Engineer: Which surface of transcription elongation factor GreA does this 88-residue minibinder cover?

Target: MENIPMTVFGAKVLEAELLKLKNVSRPRIIENIVTARAHGDLKENAEYHAAKEEQGFIEGRIKEVESKLSRMQVIDVTKLNQDGRCVFGTTITLMNIEDDSETTYKIVGEDEADIILGKISCHSPIASALMGNEEGDEVTVKAPKGDIVYEVLSVEYI

Starting binder: GKEERLEEIARKNFAPEETRFLEEVGRSLLKAGANEEDVEKAVKEIEKLFGSKEELRKVKLYLSVFVEDRPELQEKVVKELEKAIARR

Computed backbone of the complex, before any changes:
Amino acid sequence: MENIPMTVFGAKVLEAELLKLKNVSRPRIIENIVTARAHGDLKENAEYHAAKEEQGFIEGRIKEVESKLSRMQVIDVTKLNQDGRCVFGTTITLMNIEDDSETTYKIVGEDEADIILGKISCHSPIASALMGNEEGDEVTVKAPKGDIVYEVLSVEYI
Amino acid sequence: GKEERLEEIARKNFAPEETRFLEEVGRSLLKAGANEEDVEKAVKEIEKLFGSKEELRKVKLYLSVFVEDRPELQEKVVKELEKAIARR
């Protein structure tokens, strides 16, 4: 069984999206297709083809989300043994030892990643290097610019 | 299409994990509605991993295609990366 890790919040967001797709988007596009088919002019032909294309996107997204939900493993970080180890779902404050800058990231699932909000995918270079390390460890991240060394200042289970 | 061009650029210029990171940056930019502050923050995160003029030019090429359907966002992204390149 392939397991896709997901935070509690991320799982709820994905489930809500699926409900909207099935209960709102799918019925709407089906109705639009029916309406477009009832018209017999050149304008209706363009509307029909656009609606069919959107239907394809909606049905494809439904299949994708259903697949993810069937394979997901929801990880509630607040229920883990909080031993200071960087694991999925933890919020980690790092110091770059070269310039003393500090940055905080949360390790999340790929579908939840948003670098602008400080949410990094568990597959990202920084998160991959952090996994398994503890508060106080030095972690080396391989990057195009060269090796980057961070100190793990704190690991929070929030 | 766009996806094929992105795959070609990525294959020529980046390791797989670097491509994955840049895809995530591109998606974050599209999702956020991408005001100037968001773009600046995204470029700052890019600069943590990509440091040389040459590396940043490759990132600029990739991201400009990634967000090409949003011309105002594309312009801001290119402008911020050009600033980052100039600081090198």
């Amino acid at each position: 069984m392939e397991n896709i890790p997901m935070t509690v919040f991320g799982a709820k967001v994905l489930e809500a999206e699926l409900l909207k797709l099935k209960n709102v988007s799918r019925p709407r596009i089906i109705e639009n297709i029916v309406t477009a088919r009832a018209h017999g002019d050149l304008k209706e032909n363009a509307e029909y083809h656009a609606a069919k294309e959107e239907q394809g996107f909606i049905e494809g997204r439904i299949k994708e989300v259903e697949s993810k939900l069937s394979r997901m493993q929801v990880i509630d970080v607040t229920k883990l043994n909080q031993d200071g180890r960087c694991v999925f779902g933890t919020t980690i404050t790092l110091m770059n030892i070269e310039d003393d800058s500090e940055t905080t990231y949360k390790i999340v699932g790929e579908d939840e990643a948003d670098i602008i909000l400080g949410k990094i995918s568990c597959h990202s270079p920084i998160a991959s290097a952090l996994m398994g390390n503890e508060e106080g460890d030095e972690v080396t991240v391989k990057a195009p610019k060269g090796d980057i060394v961070y100190e793990v200042l704190s690991v929070e289970y929030i | 299409g766009k996806e094929e061009r992105l795959e070609e650029i990525a294959r020529k210029n980046f390791a797989p994990e670097e491509t994955r990171f840049l895809e995530e940056v591109g998606r974050s930019l599209l999702k956020a509605g991408a005001n100037e502050e968001d773009v600046e923050k995204a470029v700052k995160e890019i600069e943590k991993l990509f440091g040389s003029k040459e590396e940043l030019r490759k990132v600029k090429l990739y991201l400009s295609v990634f967000v090409e359907d949003r011309p105002e966002l594309q312009e801001k992204v290119v402008k911020e990366l050009e600033k980052a390149i100039a600081r090198r």

Analyst: It covers the target's hydrophobic I115 and I116, strand residues T103 and Y105, and the A143 to K145 loop, mainly using its own helices 2 and 3. All structures and binding outcomes here are computed, not measured. Each mutant is compared with the parent, the best design so far.

Engineer: Quick check on E18D: gain, loss, or wash?

Analyst: A predicted gain, so it becomes the parent. This helix 2 residue keeps its charge and still rests on target P144, while binder K41 loses contact with target I116. A shorter side chain may fit better, but the contacts don't explain the gain.

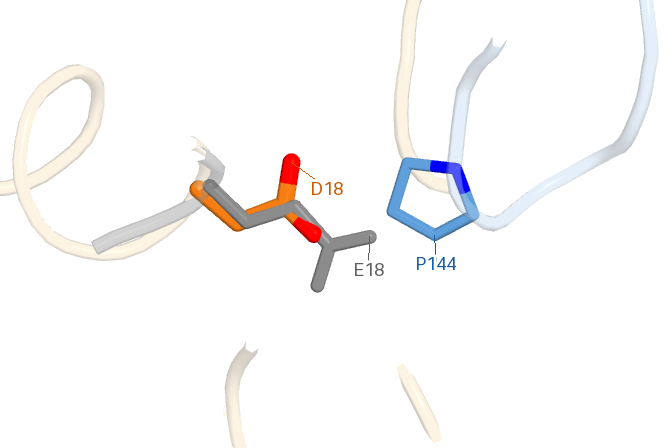
E18D beside target P144, with the old side chain gray, the new one orange and the target blue. Only one of the repeated predictions is pictured each time, with dashes for its possible hydrogen bonds; the description keeps to bonds found in a majority of the models.

Engineer: If you tried E47Y, what would you anticipate?

Analyst: A decline in predicted binding. In helix 3, E47's backbone hydrogen-bonds to target K145, which tyrosine only grazes. Binder K48 picks up such a bond, but binder R88 now sits near that target lysine, possibly repelling it.

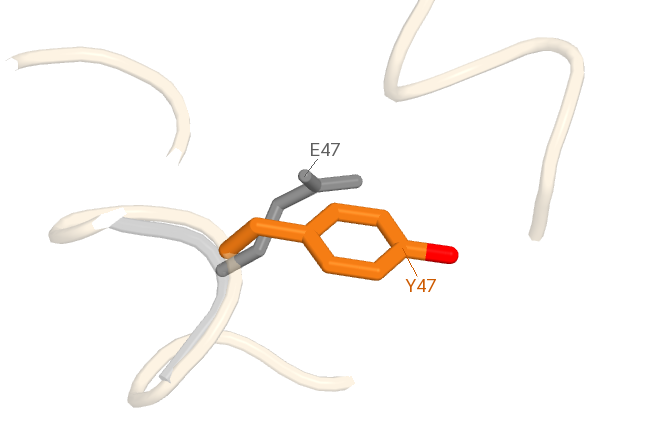
E47Y, with no target residue near enough to draw.

Engineer: Does the R20Y mutant hold on more tightly?

Analyst: Seemingly not; its modelled grip stays similar. The helix 2 arginine only brushes target E110 and H123. Tyrosine lies against target S121, H123 and S124 and hydrogen-bonds to S121, but binder E24 loses its bond to that serine, perhaps an even trade.

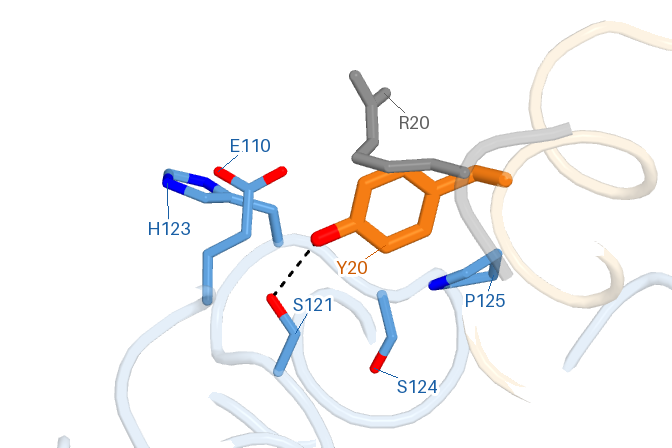
R20Y with target E110, S121, H123, S124 and P125.

Engineer: Is G51D a gain, loss, or wash?

Analyst: A predicted loss. Aspartate presses against target K145, which the loop glycine hardly reaches, while binder E24 loses its bond to target S121. The loop may need glycine's backbone freedom.

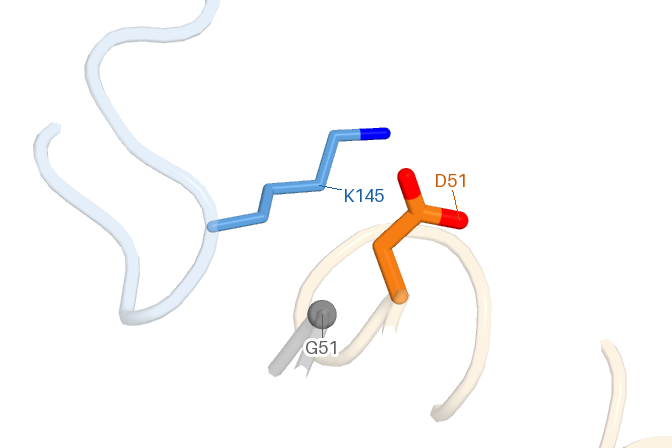
G51D beside target K145.

Engineer: What would you expect from K48W?

Analyst: A large predicted decline. The helix 3 lysine hydrogen-bonds to target T103 and Y105. Tryptophan may be too bulky here, but the mutant can't be placed reliably, so its contacts are unknown.

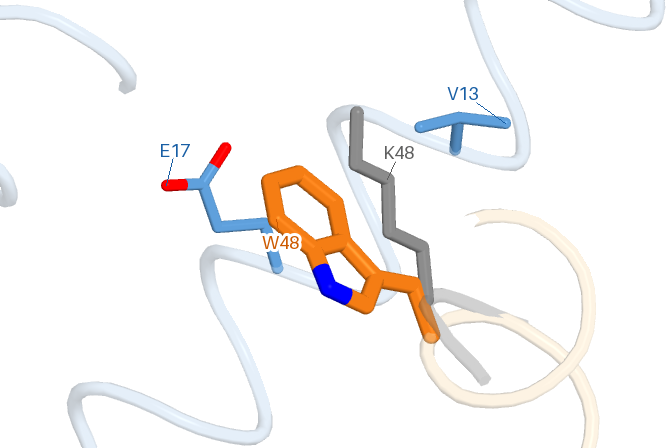
K48W, with the old binder laid onto the new pose and target V13 and E17 drawn.

Engineer: Does D38W tighten the hold?

Analyst: Seemingly not; the computed grip loosens greatly. D38, in helix 3, sits against target I116. With tryptophan there is no trustworthy arrangement of the complex, so crowding is only a guess.

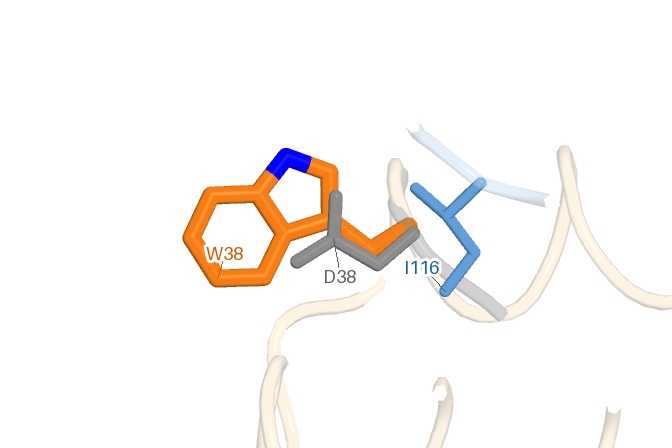
D38W beside target I116.

Engineer: Quick check on E55Q: which way does it go?

Analyst: A predicted gain, and it joins E18D in the parent. This helix 4 residue stays against target P144 and adds a hydrogen bond to its backbone. Unlike glutamate, glutamine can donate to a carbonyl, which plausibly outweighs binder E24 losing its bond to target S121.

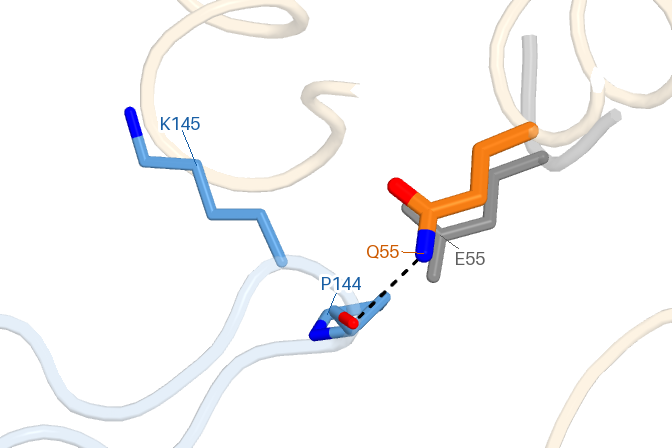
E55Q with target P144 and K145.

Engineer: What would you anticipate from R20Y on this parent?

Analyst: A predicted decline. Here R20 forms a salt bridge with target E110. Tyrosine again bonds to target S121, but sacrifices that charge pair, which may be why the same swap now costs something.

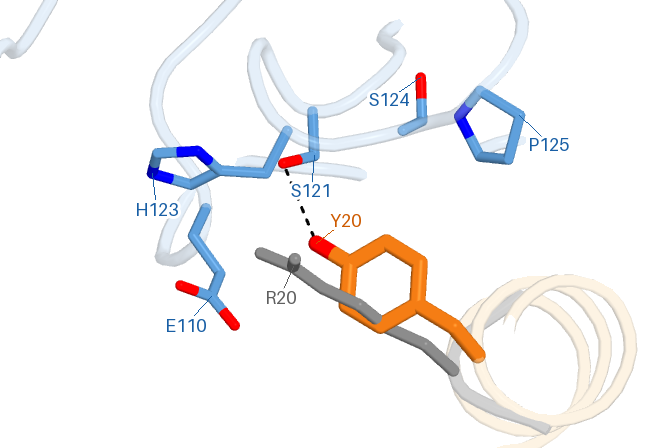
R20Y among target E110, S121, H123, S124 and P125.

Engineer: Does L49F grip more tightly?

Analyst: Seemingly not; predicted binding stays similar, so leucine remains. In helix 3, L49 touches target A143 and shares a backbone hydrogen bond with target K145. Phenylalanine keeps both and reaches the target's hydrophobic I126 and I148, without evident benefit.

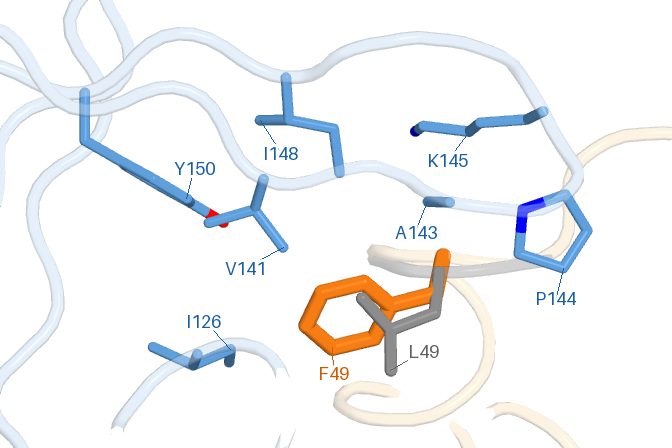
L49F with target I126, A143, K145 and I148 among its neighbours.

Engineer: And D18I: gain, loss, or wash?

Analyst: A slight predicted gain, carried into the parent. Both side chains lean on target P144, but a nonpolar one may suit the proline ring better. Binder E24 also regains its bond to target S121.

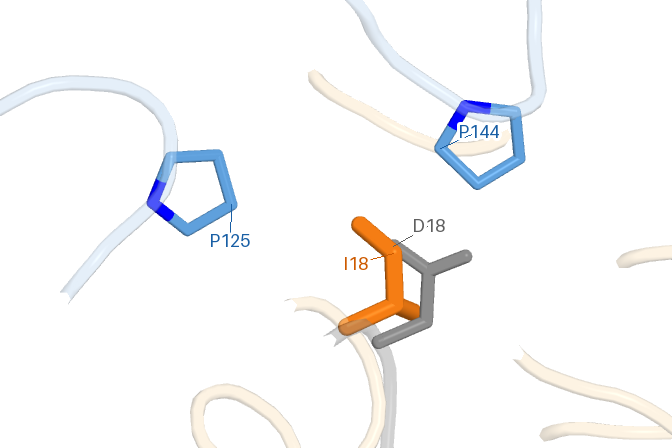
D18I with target P125 and P144.

Engineer: If you tried K48I, what would follow?

Analyst: Essentially no predicted change, so lysine stays. Its hydrogen bonds to target T103 and Y105 give way to a backbone bond to target K145, suggesting they are replaceable.

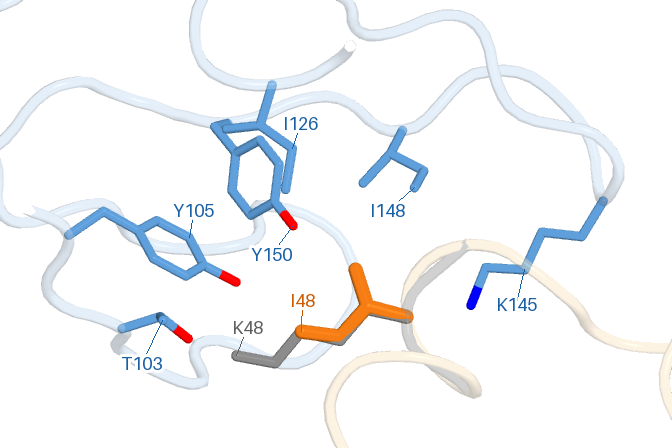
K48I with nearby target residues including T103, Y105 and K145.

Engineer: Does the L49H mutant hold more firmly?

Analyst: Seemingly not; its modelled grip loosens. Leucine in this parent touches target I126 and A143. Histidine keeps the first contact and the backbone bond but loses the second, and its polar ring probably suits this greasy patch poorly.

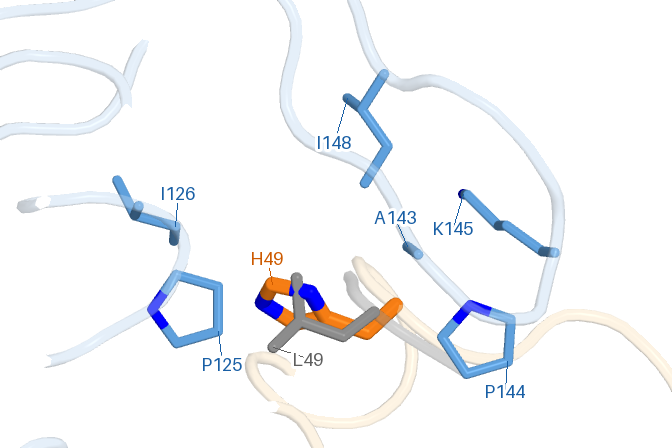
L49H with nearby target residues including I126, A143 and K145.

Engineer: Quick check on K41V: gain, loss, or wash?

Analyst: A predicted wash, and it isn't kept. Either helix 3 side chain rests on target I116, so that contact seems to depend on hydrocarbon rather than charge.

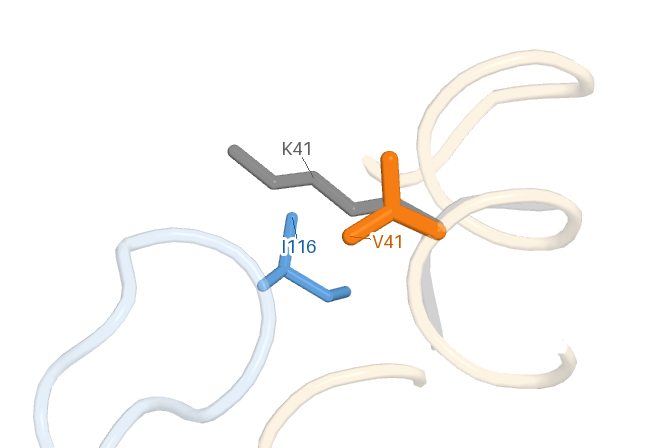
K41V beside target I116.

Engineer: What outcome would you expect for E45L?

Analyst: A large drop in predicted binding. Leucine preserves this helix 3 position's packing against target Y105 and I115, but cannot make glutamate's hydrogen bond to the tyrosine. Binder K48 also loses its bond there, and binder S28 lets go of target D114, so E45 may support a wider polar network.

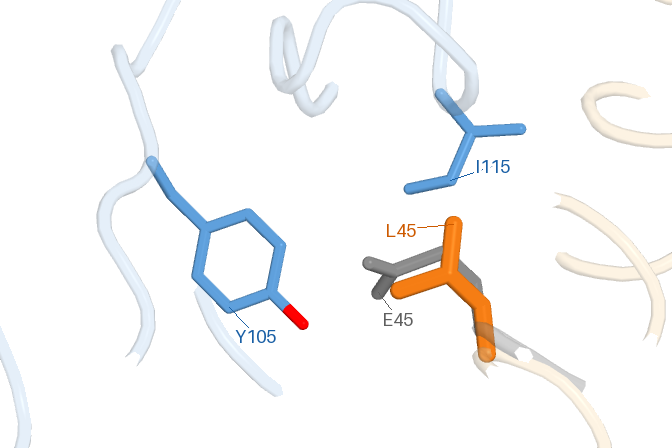
E45L with target Y105 and I115.

Engineer: Does L49W hold on more tightly?

Analyst: Seemingly not; the computed grip is far looser. Tryptophan keeps leucine's contacts and adds target P125, V141 and P144, while binder E24 loses its bond to target S121. Since phenylalanine is tolerated, the larger ring may strain the fit despite touching more.

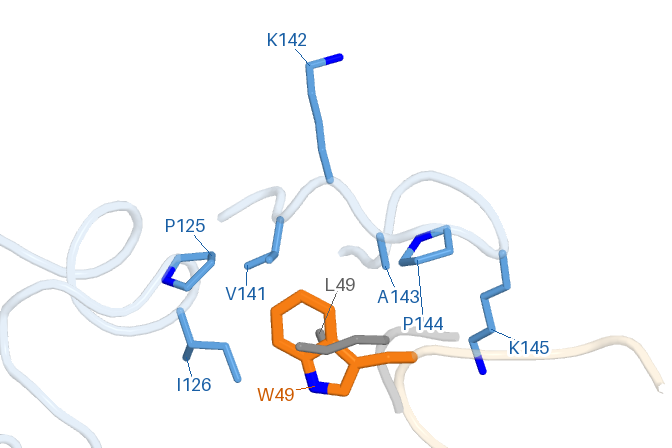
L49W with target P125, I126 and V141 through K145.

Engineer: Is K48Q a gain, loss, or wash?

Analyst: A predicted loss. Glutamine trades the bonds to target T103 and Y105 for one to target Y150 and a backbone bond to target K145. Isoleucine drops the same bonds harmlessly, so the hydrocarbon character it shares with lysine may matter.

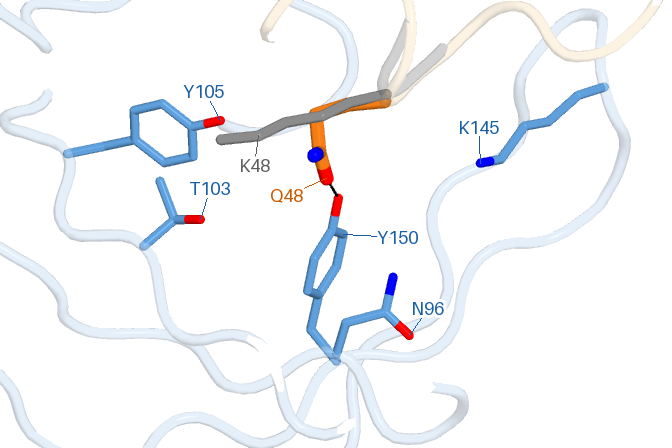
K48Q with target N96, T103, Y105, K145 and Y150.

Engineer: What would you anticipate from F50W?

Analyst: A predicted decline. Either ring at this loop position lies against target P144, but binder E24 loses its bond to target S121. The extra bulk may shift the binder, though the contacts don't settle it.

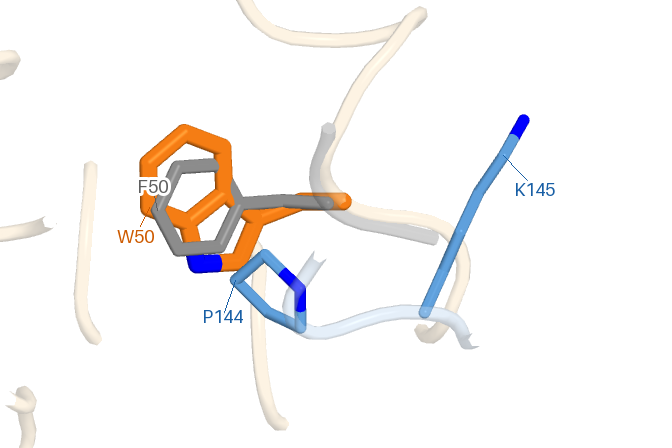
F50W with target P144 and K145.

Engineer: Which design comes out best overall?

Analyst: The one carrying E18I, by way of aspartate, and E55Q. It is predicted to bind far better than the start, with a confidently modelled interface.

Its sequence: GKEERLEEIARKNFAPEITRFLEEVGRSLLKAGANEEDVEKAVKEIEKLFGSKEQLRKVKLYLSVFVEDRPELQEKVVKELEKAIARR

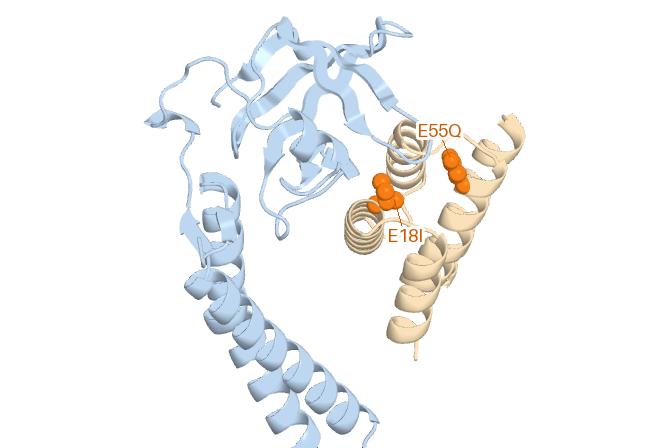
The whole final complex, target pale blue and binder pale orange, with binder I18 and Q55 as orange spheres.

Engineer: So what does this target want from a binder?

Analyst: Around target P144, the predictions favor isoleucine at binder position 18, phenylalanine at 50 and a hydrogen-bond donor, glutamine, at 55. They favor leucine or phenylalanine at 49 against target I126 and A143, glutamate at 45 bonding to target Y105, and lysine or isoleucine at 48. Binder V25, S28, D38, K41 and A42 cover target I115 and I116, with valine tolerated at 41, while binder R20 pairs with target E110.

They disfavor tryptophan at binder positions 38, 48, 49 and 50, leucine at 45, tyrosine at 47, glutamine at 48, histidine at 49 and aspartate at 51, as well as tyrosine at 20 when it displaces the salt bridge.